User: Which surface of the DUF5615 domain-containing protein does this minibinder cover?

Target: MKFVADESVDRQIVEHLREAGHTVLYVAEAEPGIHDEAVLGLARREKALLLTADKDFGELVFRQRRLASGIILIRLAGLPPDRKANIVLMVVEKHGHNLPNCFTVISPEMVRFRQLEKKD

Starting binder: MSLDERIRRLVRETFREVVREEQGIELPPDSPEAERRLREGLRFLYGLPEEELVVSLAAVELLLDRARKRVRELGGSDEQMERVMRALARE

This is the structural model for those sequences.
Amino acid sequence: MKFVADESVDRQIVEHLREAGHTVLYVAEAEPGIHDEAVLGLARREKALLLTADKDFGELVFRQRRLASGIILIRLAGLPPDRKANIVLMVVEKHGHNLPNCFTVISPEMVRFRQLEKKD
Amino acid sequence: MSLDERIRRLVRETFREVVREEQGIELPPDSPEAERRLREGLRFLYGLPEEELVVSLAAVELLLDRARKRVRELGGSDEQMERVMRALARE
């Protein structure tokens, strides 16, 4: 799968996804310091899923229907980075078929998949 | 007892250990609560897609990691562990 990860995503998560064969454009490596709108534009142009740990950004993109490809919001703050990476990879590998066209929230106690509505 | 039954027991024991460590909850062996929590975690791993899954992803992640290591120490394969875990998910 193809992802655009913003600067809020731990490097360990990006590395685990790449090792599993996924394509990840990591903003911290490619274009450090770009604004949220530019990150969204990159995800849209690449037809990539947005990967973010920024709750406000992720929810804004969802509410305004700014990205049809999919959004993954990571809410795992407090866990060691390698454990966050294992959890994210576990969700991607077990439920990857659900991630396109969905707003996915990953937390320590639940995962939620909300279908992005195509009606405007 | 069979290797599958040993793995089944090991998975259950490992899960109770992980829940204790991650959530501070001591689950009695063979209790309905222990079985229910395990089944929810295994349904996350092997079940059909659902809109919302209430499951300790931290506990499930540790279960997979530790159970895999312990099954290998018994001489079991990853494939044997997966078969057992899929069967437990359906119970």

Model: It covers a helix and neighboring strand, where target Ile87, Met90, Val91 and Val111 form a hydrophobic patch flanked by Arg83 and His95. The binder lays its second and third helices against the patch and pairs a short strand with the target's. All structures and changes in binding described here are predictions rather than measurements.

User: What do the binder substitutions Phe44Asp and Glu61Met do?

Model: The predicted effect is strongly negative. Phe44, in the second helix, rests against target Met90, Val91, His95 and Val111. Glu61, in the third, forms a salt bridge with target Arg83 and a hydrogen bond with Asn86. The candidate cannot be placed reliably; burying a charge or losing those polar links could be responsible.

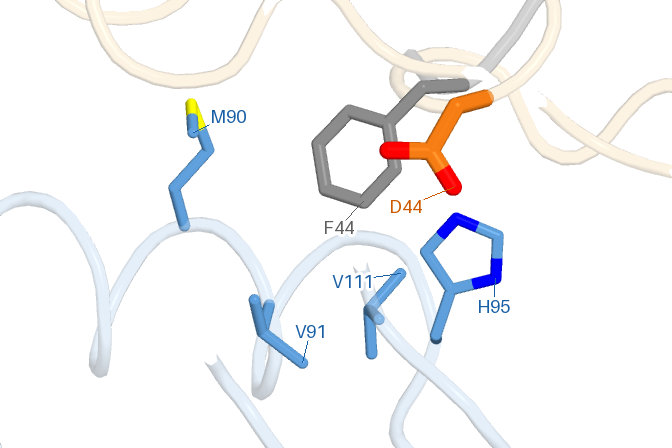
Phe44Asp overlaid on the earlier pose, with the old side chain gray, the new one orange, and target Met90, Val91, His95 and Val111 blue. Each close-up shows one of several predicted models, with close polar atoms joined by dashes; a bond that most other predictions lack is treated as absent in the text.

User: What about Phe44Leu, Val55Tyr and Glu61Trp?

Model: This candidate is expected to be a much weaker binder. Leucine offers the patch less surface, tryptophan cannot form Glu61's salt bridge, and tyrosine adds bulk where Val55's backbone pairs with target Glu109 and Met110. Any of these might contribute.

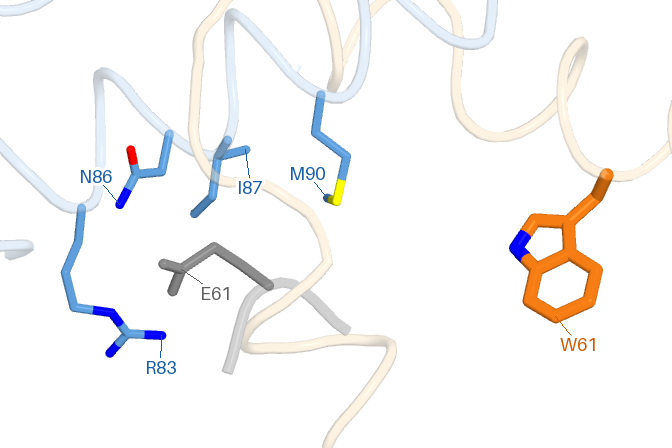
Glu61Trp overlaid on the earlier pose, with target Arg83, Asn86, Ile87 and Met90.

User: And Glu22Tyr with Pro49Thr?

Model: Binding is far less likely, by the model. The first helix gives up the charge that pairs with target Arg83, while a loop loses a rigid proline lying against target His97 and Asn98.

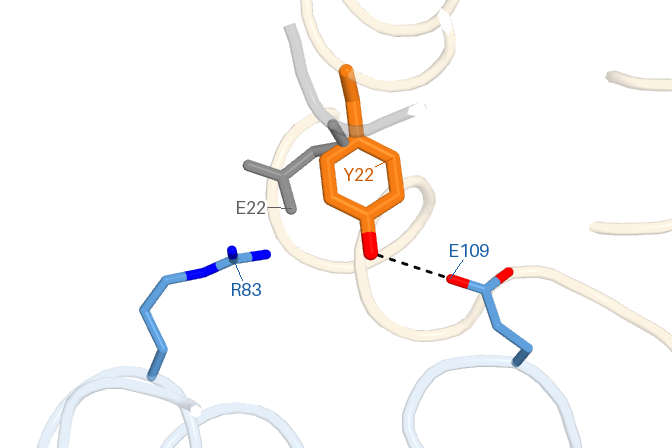
Glu22Tyr with target Arg83 and Glu109.

User: How does Leu63Gly fare?

Model: It is predicted to bind more weakly. Leu63 has no consistent contact with the target, so contacts don't explain this. Glycine may destabilize the third helix.

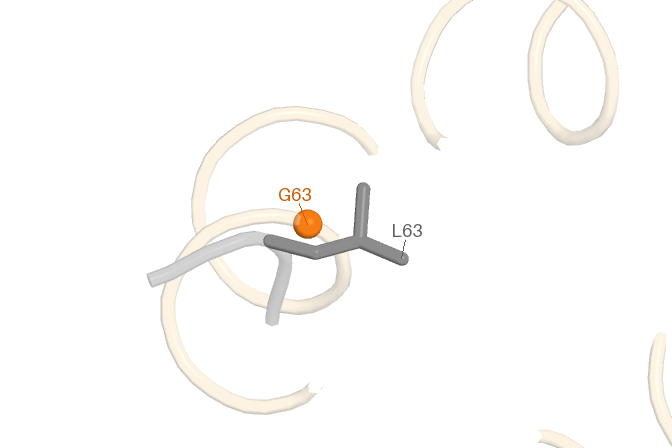
Leu63Gly, with no target residue near enough to show.

User: What happens with Glu61Ser?

Model: The predicted effect is large and negative. Besides its polar links, Glu61 lies against target Asn86, Ile87 and Met90. Short, neutral serine probably replaces neither that packing nor the charge.

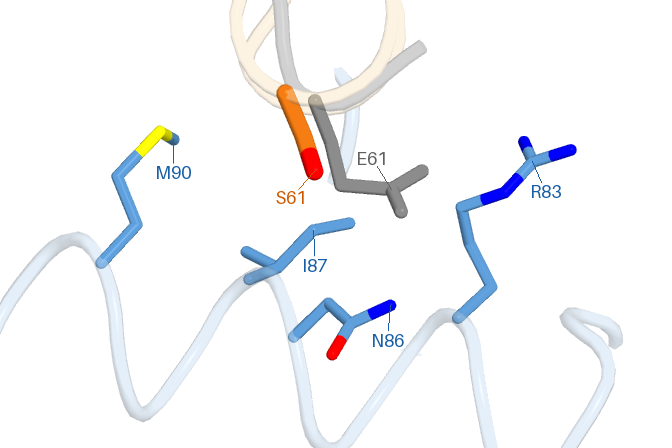
Glu61Ser with target Arg83, Asn86, Ile87 and Met90.

User: And Glu61Asp with Leu64Val?

Model: A weaker binder is expected. Both original side chains touch target Met90, and both replacements are shorter. Aspartate keeps the charge, so lost reach is a plausible cause, though valine also suits helices less well.

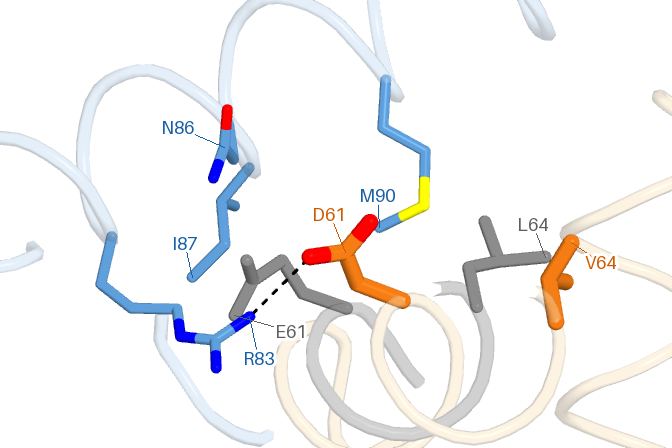
Glu61Asp and Leu64Val with target Arg83, Asn86, Ile87 and Met90.

User: What comes of Phe44Tyr and Ala58Asp?

Model: The candidate is predicted to bind much more weakly. Tyrosine brings a hydroxyl to a largely hydrophobic site, and aspartate adds size and charge where Ala58's backbone hydrogen-bonds to target Arg83. Either might disturb the fit.

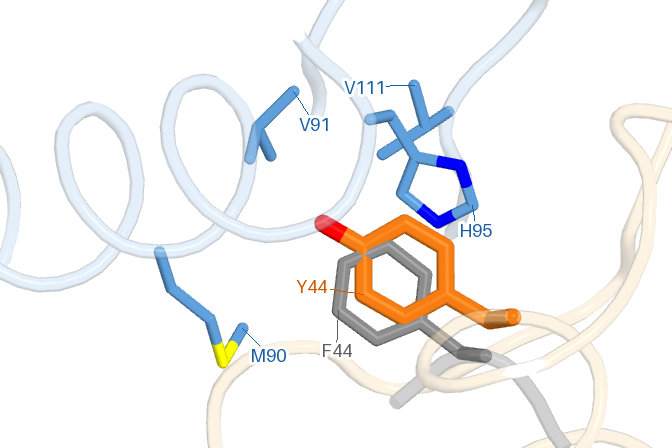
Phe44Tyr with target Met90, Val91, His95 and Val111.

User: How about Val54His, Leu57His and Leu62Met?

Model: By the model, this candidate is less likely to bind. Val54 only grazes the target, Leu62 leans on target Arg83, and Leu57 sits against target Ile87 and Met90. Polar histidine may suit that hydrophobic spot poorly, but its effect isn't isolated.

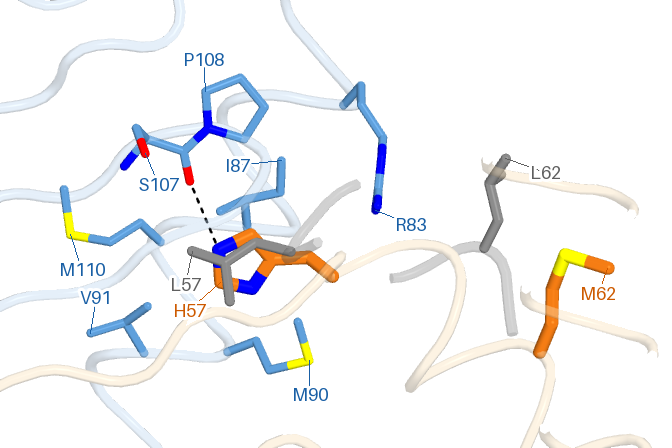
Leu57His and Leu62Met with target residues including Arg83, Ile87 and Met90.

User: What does Glu61Gln do?

Model: Its predicted effect is negative. Glutamine keeps glutamate's length but cannot form a salt bridge with target Arg83. The setback is smaller than with serine, suggesting that both charge and reach matter.

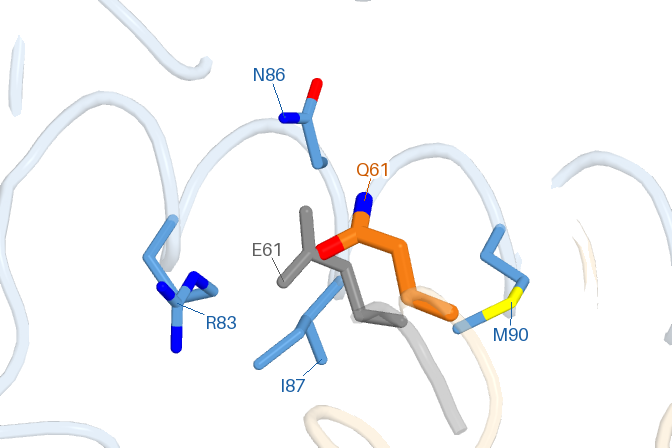
Glu61Gln with target Arg83, Asn86, Ile87 and Met90.

User: And Glu51Lys with Leu62Asp?

Model: Much weaker binding is predicted. Glu51 bonds to target Phe113 through the backbone, which lysine could also do. Aspartate removes the hydrophobic surface Leu62 offers target Arg83. Without a reliable structure, the cause stays open.

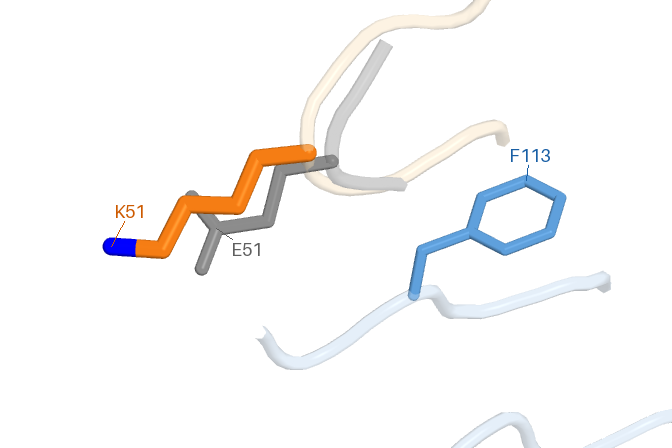
Glu51Lys with target Phe113.

User: What about Pro49Ser, Leu57Tyr and Glu61Met?

Model: This is expected to be a far weaker binder, so the starting design remains the running best. Serine may loosen the loop, tyrosine may crowd target Ile87 and Met90, and methionine has no charge for target Arg83.

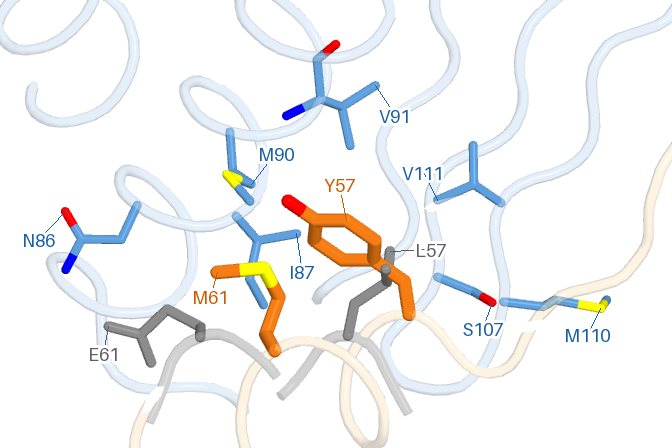
Leu57Tyr and Glu61Met with target residues including Asn86, Ile87 and Met90.

User: How do Glu52Tyr and Leu53Phe fare?

Model: The candidate is predicted to bind more tightly and becomes the running best. Tyr52 trades a salt bridge with target Arg112 for packing against it, still touching Met110. Phe53 keeps leucine's contacts with target Val111 and also reaches His95 and Phe113. This broader packing along the strand may outweigh losses elsewhere, including Phe44's contact with target Val91 and Glu61's hydrogen bond to target Asn86.

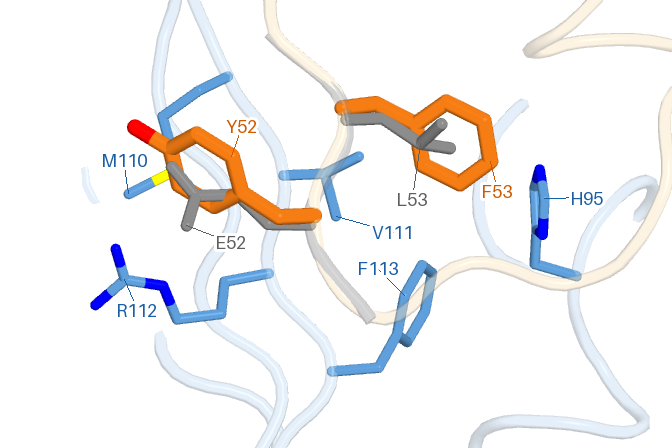
Leu53Phe and Glu52Tyr with target His95, Met110, Val111, Arg112 and Phe113.

User: From there, what do Tyr52Asn, Phe53Val and Leu57Phe do?

Model: The predicted effect is strongly negative. Both strand positions lose their rings, probably giving up packing around target His95, Arg112 and Phe113, while Phe57 may be too bulky beside target Ile87.

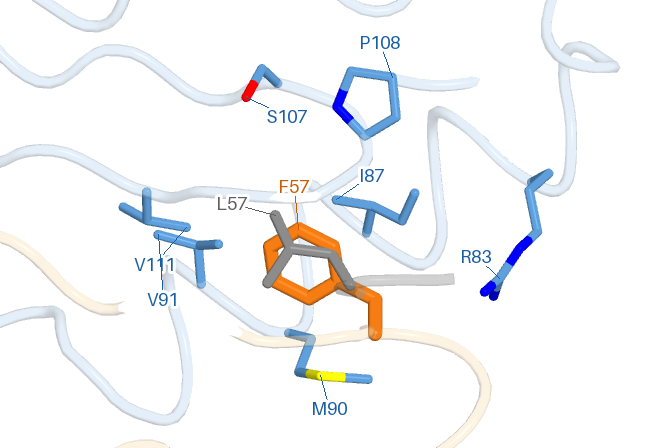
Leu57Phe with target residues including Ile87, Met90 and Val111.

User: And Val55Arg alone?

Model: It makes binding much less likely, by the model. Val55 shares a backbone hydrogen bond with target Glu109. An acidic neighbor might seem to invite arginine, but compact, strand-favoring valine probably supports the pairing better.

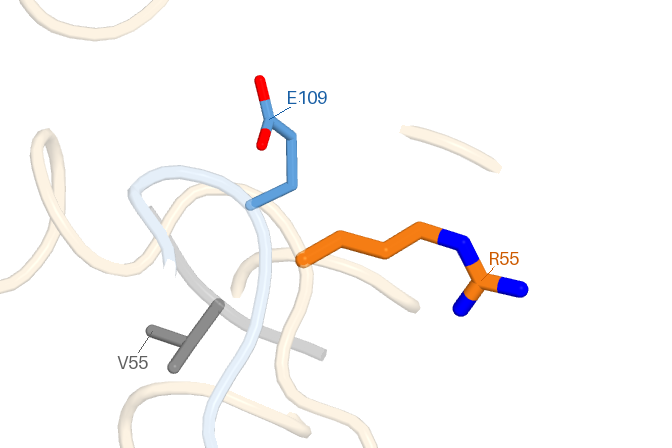
Val55Arg with target Glu109.

User: What happens with Tyr46Thr?

Model: A stronger binder is expected, and Thr46 joins the running best. Tyr46 only brushes target Lys94, and threonine makes no lasting contact, so the benefit may be indirect. Phe44 regains target Val91 and Leu64 meets target Lys94. However, Leu45 and Phe53 lose some packing, and binder Arg68 approaches the like-charged Lys94.

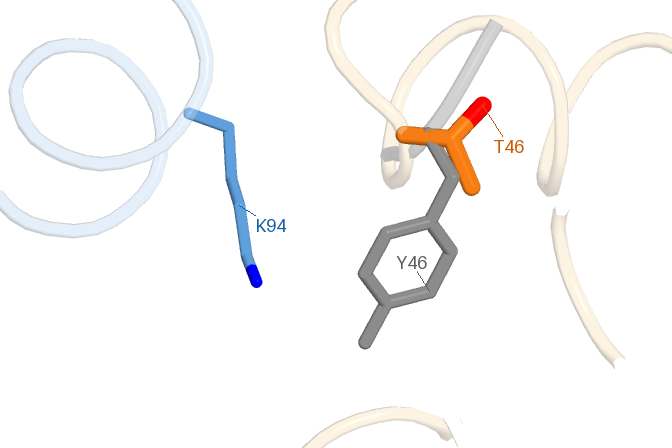
Tyr46Thr with target Lys94.

User: What about Val55Ala with Leu57Met?

Model: Predicted binding is essentially unchanged, so neither is kept. The backbone bonds to target Glu109 and Pro108 survive. Methionine still touches target Ile87 and Val111, exchanging Met90 for Pro108, which suggests that a flexible hydrophobic chain fits here.

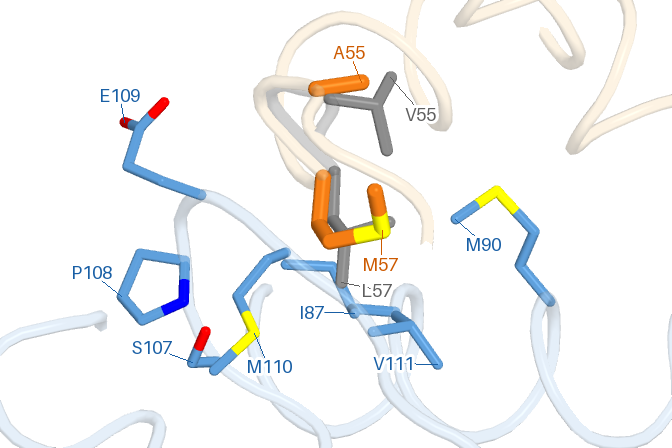
Leu57Met and Val55Ala with target residues including Ile87, Pro108, Glu109 and Val111.

User: And Gly47Phe, Ser56Phe and Leu57Asn?

Model: This candidate is predicted to bind far more weakly. Gly47's backbone bonds to target His97, and Ser56 skims target Pro108 and Glu109. Large rings could distort those loops, while asparagine puts a polar group into Leu57's hydrophobic site.

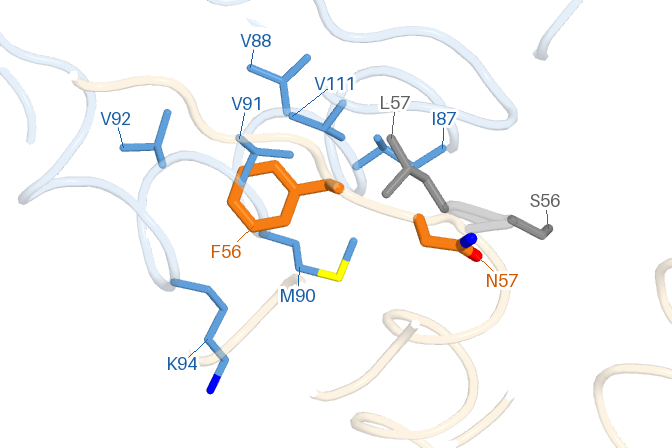
Leu57Asn and Ser56Phe overlaid on the earlier pose, with target residues including Ile87, Met90 and Val111.

User: What do Val11Ile, Gln23Tyr and Tyr52Glu do?

Model: The predicted effect is positive, and all three enter the running best. The contacts don't show why. Position 11 makes no steady contact before or after, position 23 still only grazes target Glu109, and the restored Glu52 touches target Met110 without recovering its salt bridge to Arg112.

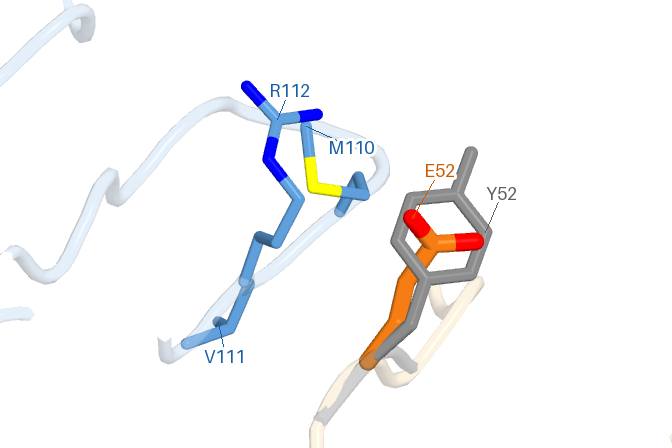
Tyr52Glu with target Met110, Val111 and Arg112.

User: How about Phe44Tyr with Glu52His?

Model: A much weaker binder is expected. Histidine changes the side chain against target Met110, and tyrosine again brings a hydroxyl to the hydrophobic patch. That hydroxyl is a reasonable suspect, although Phe44Tyr never appears alone.

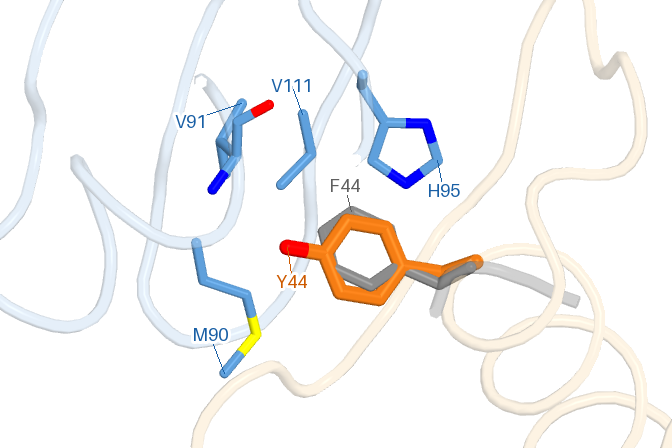
Phe44Tyr with target Met90, Val91, His95 and Val111.

User: Which design is best overall?

Model: The one carrying Val11Ile, Gln23Tyr, Tyr46Thr and Leu53Phe. It is predicted to bind far more tightly than the start, with a confidently modelled interface.

Its sequence: MSLDERIRRLIRETFREVVREEYGIELPPDSPEAERRLREGLRFLTGLPEEEFVVSLAAVELLLDRARKRVRELGGSDEQMERVMRALARE

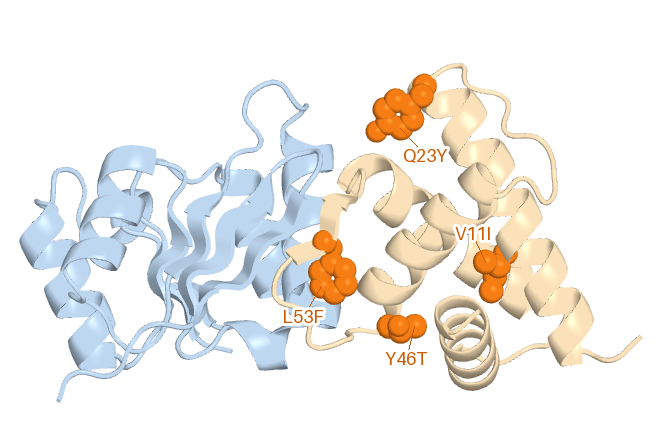
The whole final complex, with the target pale blue, the binder pale orange and side chains that differ from the start as orange spheres.

User: What does this target want from a binder?

Model: The predictions favor hydrophobic cover around target Met90, supplied by binder Phe44, Leu45, Leu57, Val60 and Leu64. Alongside it, binder positions 51, 53, 55 and 57 make backbone hydrogen bonds, and an aromatic ring at 53 reaches target His95 and Phe113. Position 52 needs no ring.

They also favor a compact side chain at binder position 55, leucine or methionine at 57, and glutamate at 22 and 61. Glu22 pairs with target Arg83, whereas Glu61 ends up against target Asn86 and Met90 without its original salt bridge.

The clearest things to avoid are serine or glutamine at 61, arginine at 55 and glycine at 63. Polar groups at 44 or 57 and rings at 57 also look unfavorable, though that evidence comes only from combined substitutions.